Mutating a minibinder against a PucR helix-turn-helix protein

Target, the PucR C-terminal helix-turn-helix domain-containing protein of Arthrobacter sp. Soil762 (possibly a single domain of it): MARRLLGPLMSDGGTALRETLEVYLRHSGNTSETCGELFIHRNTLTYRLRQIEEVLQLDLDDGEVRATCLLALKIVAAAP

Starting binder, 86 residues: NKRERLIELFDFTLEILAEQLKKSKGPEAKKMLKVAEKLLKSKIDDAKLYIAALKMIFEYLQNPDGDSKEYEKMIKKVEKEIEKEQ

A model of the two together, with the target as the first chain:
């Protein structure tokens, strides 16, 4: 269960969504800065964030959710 | 439902860190592992507590030879918060 929570985003098919999530989390949920770094329109970001929320079943508007996701991504990336 | 998913994310990340702590030779590794295991068994619904524990354990694993007195202080603080929530 727990190892599959991020699984769809960690697969090859989830690369754009995972990159979008990582950038969004690094900017603390700032849509303008996220769109600027990714070179995408805000409509594209909104669409991707909704897809990410559907996969994870998490509310990315919540700062504690964002902080947890950022830590989880760092921990998974550092894991052997 | 979304709150339950956040708790599942906490448990997922704690399980990863716990496995790494079992392999660690650092002096605080056993105490850190006990904190992680206690949180995994708890029904605590306090995201700030989980985030604090995750940060502490992850920082420790990145530098287990760091300041032992500071790590002991962090451990005691998190343990105290866990007991308050139970």
């Amino acid at each position: 269960m727990a190892r599959r929570l991020l699984g769809p985003l960690m697969s090859d098919g989830g690369t754009a969504l995972r990159e979008t999530l990582e950038v969004y989390l690094r900017h603390s949920g700032n849509t303008s800065e996220t769109c600027g770094e990714l070179f995408i329109h805000r409509n594209t970001l909104t669409y991707r964030l909704r897809q990410i929320e559907e996969v994870l079943q998490l509310d990315l508007d919540d700062g504690e959710v964002r902080a947890t996701c950022l830590l989880a991504l760092k921990i998974v990336a550092a894991a052997p | 439902n979304k709150r339950e998913r956040l708790i599942e994310l906490f448990d997922f990340t704690l399980e990863i860190l716990a496995e790494q702590l079992k392999k660690s030779k650092g002096p605080e590794a056993k105490k850190m592992l006990k904190v992680a295991e206690k949180l995994l068994k708890s029904k605590i619904d306090d995201a700030k507590l989980y985030i604090a524990a995750l940060k502490m354990i992850f920082e420790y694993l990145q530098n287990p030879d760091g300041d032992s007195k500071e790590y002991e202080k962090m451990i005691k603080k998190v343990e105290k918060e866990i007991e308050k929530e139970q």

The site was largely helical and nonpolar, including the target's Leu5, Val65, Thr68, Leu71, Ala72, Ile75 and Val76. Around these lay the charged Arg4, Glu64 and Lys74, a loop at Gln57 and Leu58, and the tail from Ala78 to Pro80. The binder met this surface with helices 1 and 3. All structures and binding effects here were computed, and would need experiments to confirm them.

Step 1 was Q62E, and binding was expected to decrease relative to the starting design. The binder's Gln62, on helix 3, had only grazed the target's Ala78. The glutamate variant could not be placed confidently on the target, and so faint an original contact did not explain why.

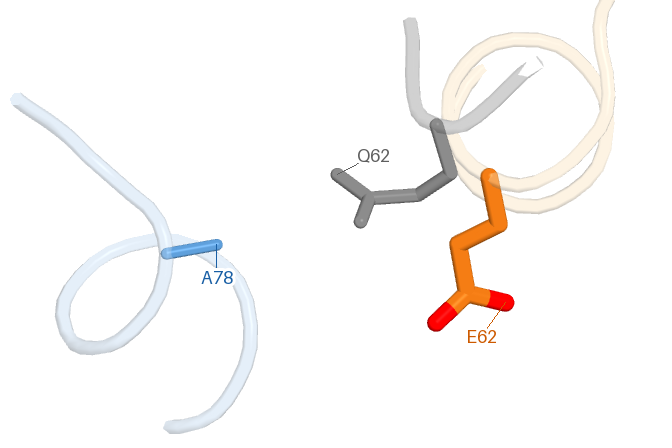
Q62E beside the target's Ala78, with the old side chain gray, the new one orange and target residues blue. Only one of the repeated predictions is pictured each time, with dashes for its possible hydrogen bonds; the text goes by what most predictions agree on, which may be fewer bonds.

In step 2, the predicted effect of L17M was much weaker binding. Leu17, on binder helix 1, had rested against the target's Ile75, and methionine left no reliable model of the complex. Its longer, more flexible chain may have fitted poorly there.

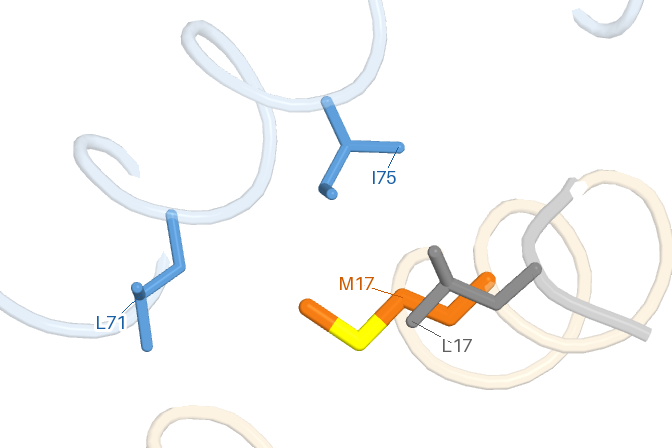
L17M with the target's Leu71 and Ile75.

Step 3, I51L, gave a prediction of impaired binding. On binder helix 3, Ile51 had lain against the target's Glu64, whereas leucine met Ala67. Elsewhere, the binder's Arg5 lost its hydrogen bond to the target's Leu56 backbone, and the binder's Lys55 left the target's Leu71. Moving the side chain's branch point may have shifted how both helices sat.

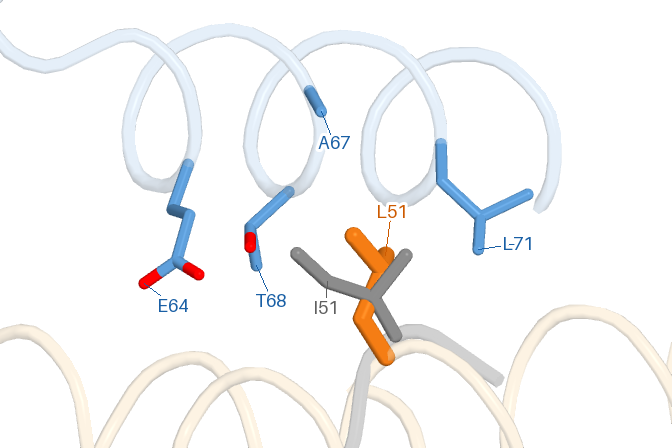
I51L among the target's Glu64, Ala67, Thr68 and Leu71.

With R5E in step 4, binding was expected to fall sharply. Arg5, on binder helix 1, had lain along the target's Gln57 and Leu58 while hydrogen bonding to the Leu56 backbone. Glutamate is shorter, reverses the charge and cannot donate a hydrogen bond to a carbonyl. No dependable pose emerged.

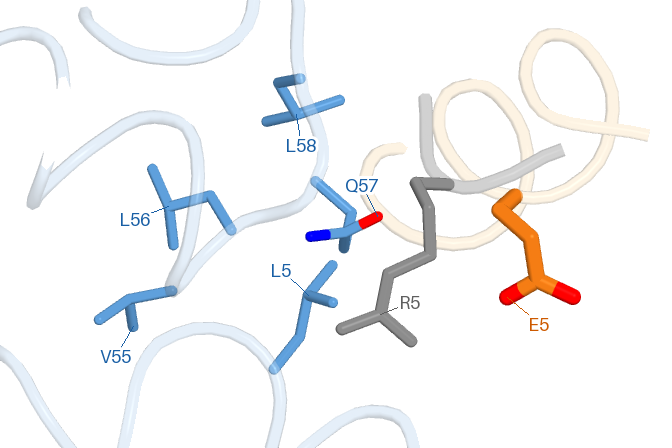
R5E laid onto the earlier design's pose, near the target's Leu56, Gln57 and Leu58.

Step 5, R5V, was also predicted to make binding much weaker, and its placement was uncertain. Valine is uncharged, so an unwelcome negative charge could not be the whole explanation at this position. It lacked both the reach and the polar tip that arginine had brought to the target's loop.

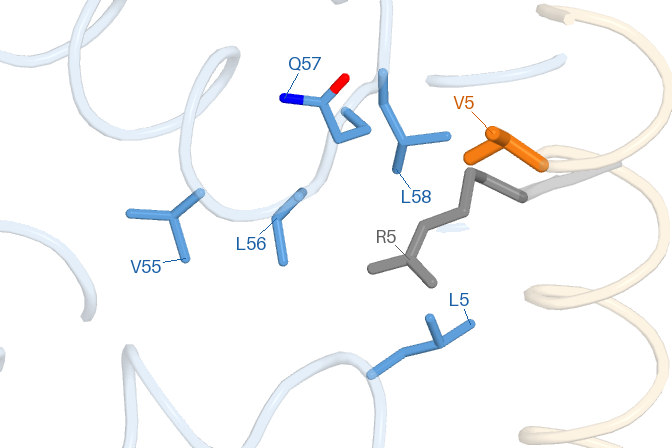
R5V near the target's Leu56, Gln57 and Leu58.

For R5F in step 6, the model reported severely impaired binding, again without a trustworthy pose. Bulk alone did not replace arginine. All three substitutions suggested that this edge of the site suited a long, flexible, positively charged hydrogen bond donor.

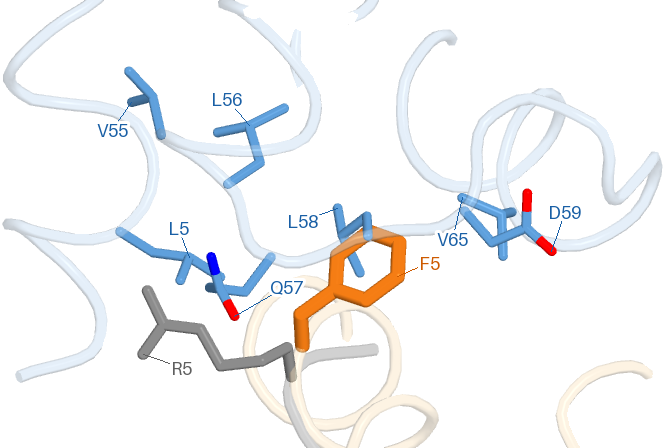
R5F laid onto the earlier design's pose, near the target's Leu56 to Asp59 and Val65.

Once N1L+F10L+K48I was introduced in step 7, binding was expected to drop steeply. The binder's terminal Asn1 had brushed the target's Gln57, Phe10 on helix 1 had pressed against Thr68, and Lys48 on helix 3 had skimmed Glu64. The variant had no convincing pose. Two polar side chains had turned greasy beside polar target residues, but no single mutation could be blamed.

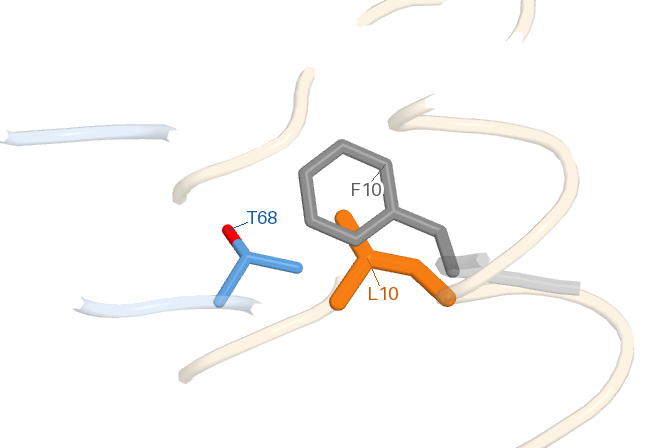
F10L beside the target's Thr68.

The computed result of step 8, T13V, was far weaker binding. Thr13, on binder helix 1, had sat against the target's Ala72, and the valine variant could not be docked with confidence. Valine has nearly the same shape but a methyl in place of the hydroxyl. That hydroxyl may have mattered, although the contacts did not show how.

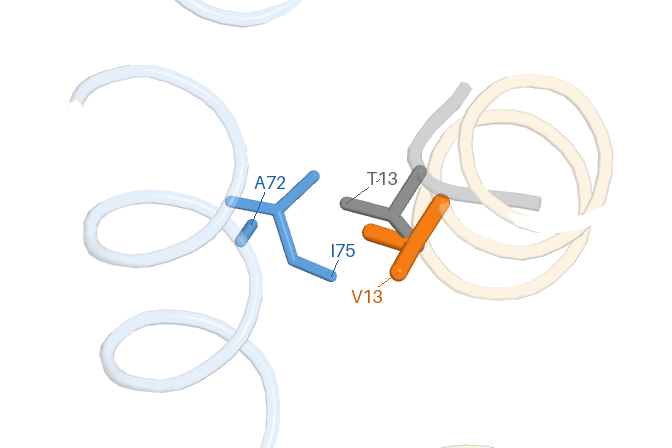
T13V with the target's Ala72 and Ile75.

Step 9, L17I, was modelled as impairing binding. Isoleucine still touched the target's Ile75, as leucine had, so the contacts offered no clear cause. Taken with methionine, it suggested that a large side chain at binder position 17 had little freedom to change shape.

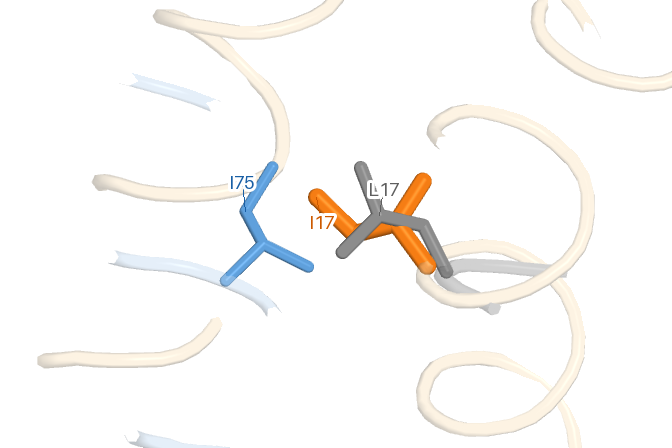
L17I beside the target's Ile75.

With F10A in step 10, binding was expected to increase, and this variant became the current lead. The binder's Phe10 had leaned on the target's Thr68, which alanine hardly reached. The binder's Arg3 gained a salt bridge to the target's Glu64, while Arg5 came away from the target's Leu58. Removing the ring may have let helix 1 settle differently. The leucine of step 7 had come with other mutations, so it gave no clean test of size.

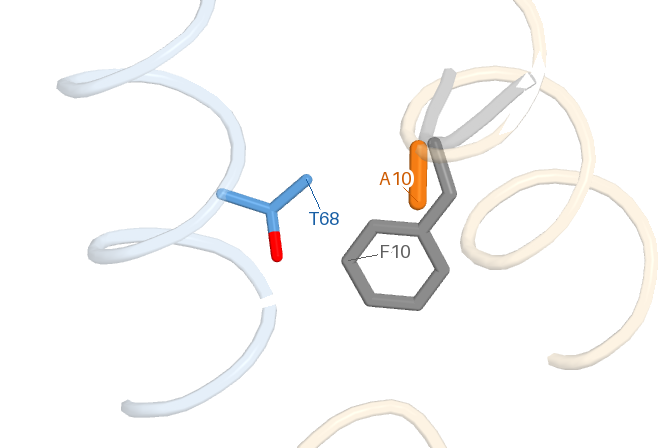
F10A beside the target's Thr68.

Step 11 added L33A to the current lead, and the predicted effect was much weaker binding. Leu33, on binder helix 2, had made no lasting contact with the target, yet alanine left the complex without a credible pose. The leucine may have supported the binder's own core, holding the binding helices in position.

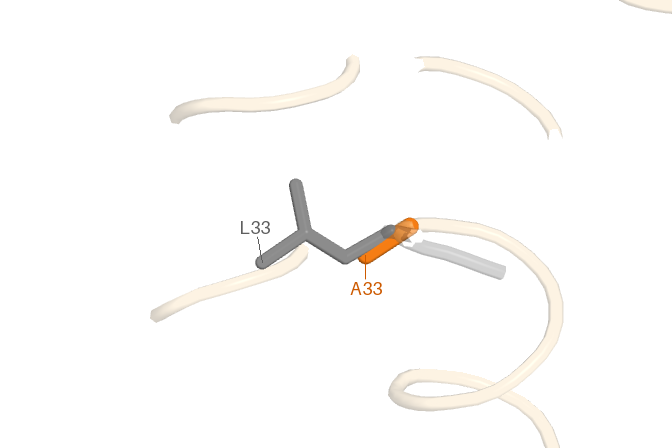
L33A, with no target residue close enough to be drawn.

For F12D in step 12, the model indicated improved binding, and the mutation joined F10A in the current lead. Phe12, on binder helix 1, had by then been resting on the target's Leu5, which aspartate only brushed. The binder's Leu9 gained contact with the target's Leu6, and Thr13 with Leu5, while Ile16 moved from the target's Ile75 to Ala2. Losing another ring plausibly let neighboring side chains approach the target's first helix. The negative charge might also have suited the target's nearby Arg4, though no salt bridge between them was seen.

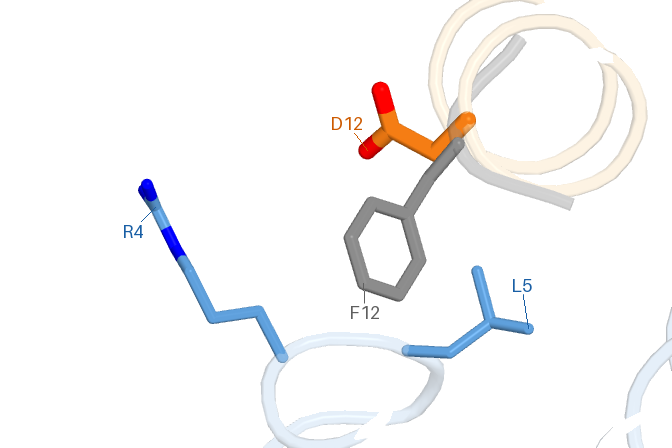
F12D near the target's Arg4 and Leu5.

With L17A+Q20K+F58V in step 13, binding was expected to rise again, and all three were carried into the current lead. On binder helix 1, Ala17 kept leucine's contact with the target's Ile75. Gln20 had scarcely reached the target's Ala79, but Lys20 hydrogen bonded to the backbone of Ile75, Val76 and Ala78. A lysine amine suits the exposed carbonyls where a helix ends. On binder helix 3, Val58 kept phenylalanine's contacts with the target's Lys74 and Ile75 but gave up Ala78.

The binder's Glu15 also formed a salt bridge with the target's Arg4, Lys23 met Pro80, and Ile16 returned from Ala2 to Ile75. The binder's Lys2 and Ala47 lost touch with the target's Gln57 and Glu64, respectively. Smaller side chains around the target's Ile75 may have let the lysine reach in, but the three contributions could not be separated.

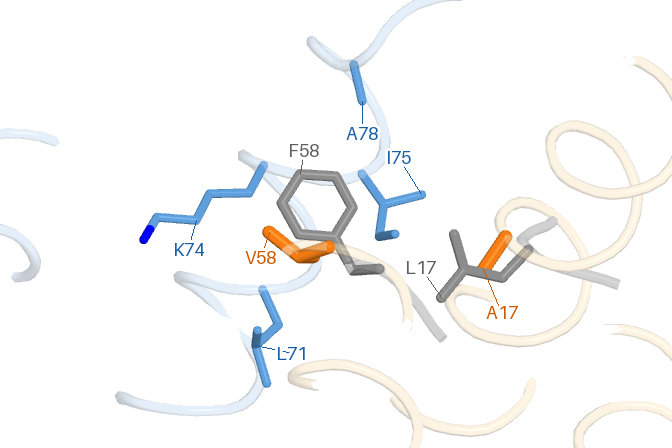
F58V and L17A with the target's Leu71, Lys74, Ile75 and Ala78.

Step 14, I16L, was predicted to leave binding neither stronger nor weaker, and it was not kept. On binder helix 1, Ile16 had touched the target's Met1, Leu5 and Ile75. Leucine traded Met1 for Val76, and the binder's Lys20 picked up a contact with the target's Ala78. This nonpolar patch seemed to accept either shape.

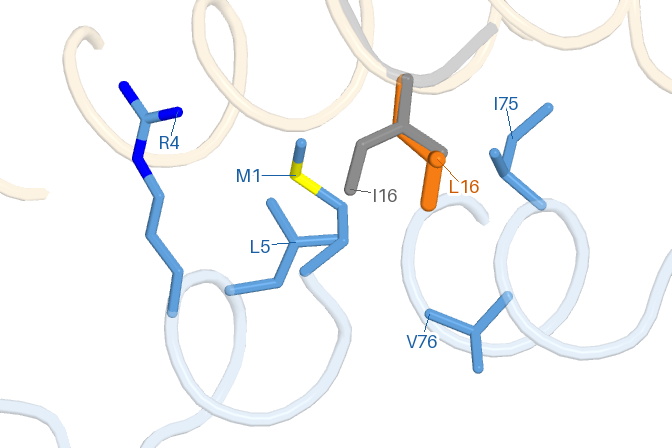
I16L among the target's Met1, Arg4, Leu5, Ile75 and Val76.

For I16L+Y50F+Q62E in step 15, modelled binding was essentially unaltered, so the current lead stayed. The binder's Leu16 added the target's Val76, this time retaining Met1. Position 50, on binder helix 3, had no persistent target contact as tyrosine or phenylalanine. The binder's Glu62 formed a salt bridge with the target's Lys74, which glutamine had only grazed. Together, these added contacts brought no clear gain.

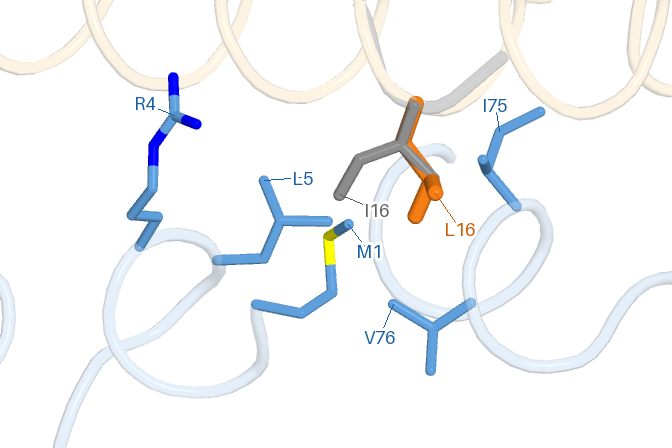
I16L with the target's Met1, Arg4, Leu5, Ile75 and Val76.

With Q62E alone in step 16, binding was expected to stay level with the current lead, and the mutation was left out. The salt bridge to the target's Lys74 again replaced a glancing contact, perhaps repaying only the cost of stripping water from the charges. The same mutation had been unfavorable in step 1, so its effect apparently depended on the rest of the binder.

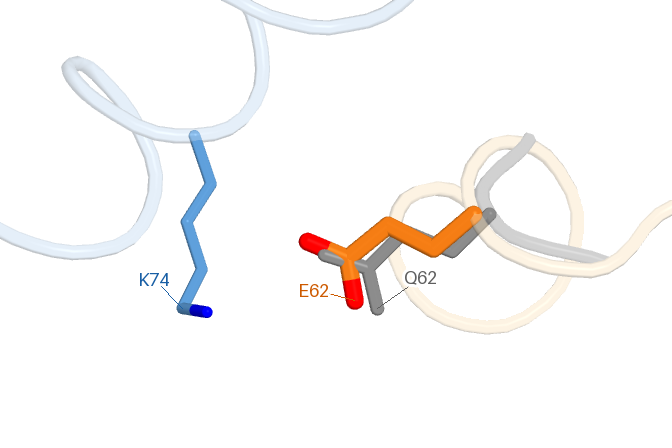
Q62E beside the target's Lys74.

The best design overall came from step 13 and carried F10A+F12D+L17A+Q20K+F58V. It was predicted to bind far better than the starting design, with a confidently modelled interface.

Final binder: NKRERLIELADDTLEIAAEKLKKSKGPEAKKMLKVAEKLLKSKIDDAKLYIAALKMIVEYLQNPDGDSKEYEKMIKKVEKEIEKEQ

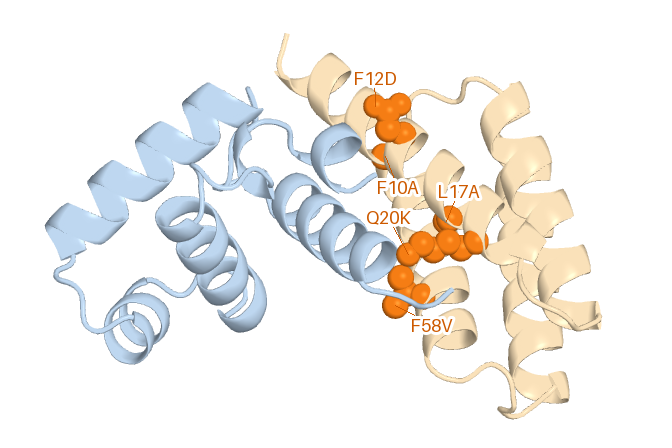
The final complex, with the target pale blue, the binder pale orange and side chains that differ from the start as orange spheres.

The predictions favored a binder that covered the target's nonpolar surface with aliphatic side chains. On binder helix 1, Leu6 and Leu9 covered the area around the target's Thr68, while Thr13 and isoleucine or leucine at 16 spanned the target's Leu5 and Ile75. On helix 3, Ile51, Leu54 and Lys55 gathered at the target's Leu71, and Leu61 met Ala78. Small residues were preferred to phenylalanine at binder positions 10 and 12. Alanine at 17 and valine at 58 were favored as a set with lysine at 20, which bonded to the backbone at the target's helix end.

At the rim, the favored design paired the binder's Glu15 with the target's Arg4, and Lys48 with the target's Glu64. Arginine was preferred at binder position 5 in the starting design, though by the end it only lay against the target's Gln57. The predictions argued against glutamate, valine or phenylalanine there, valine at 13, methionine or isoleucine at 17, leucine at 51, and cutting Leu33 back to alanine. An extra salt bridge to the target's Lys74 offered no predicted advantage.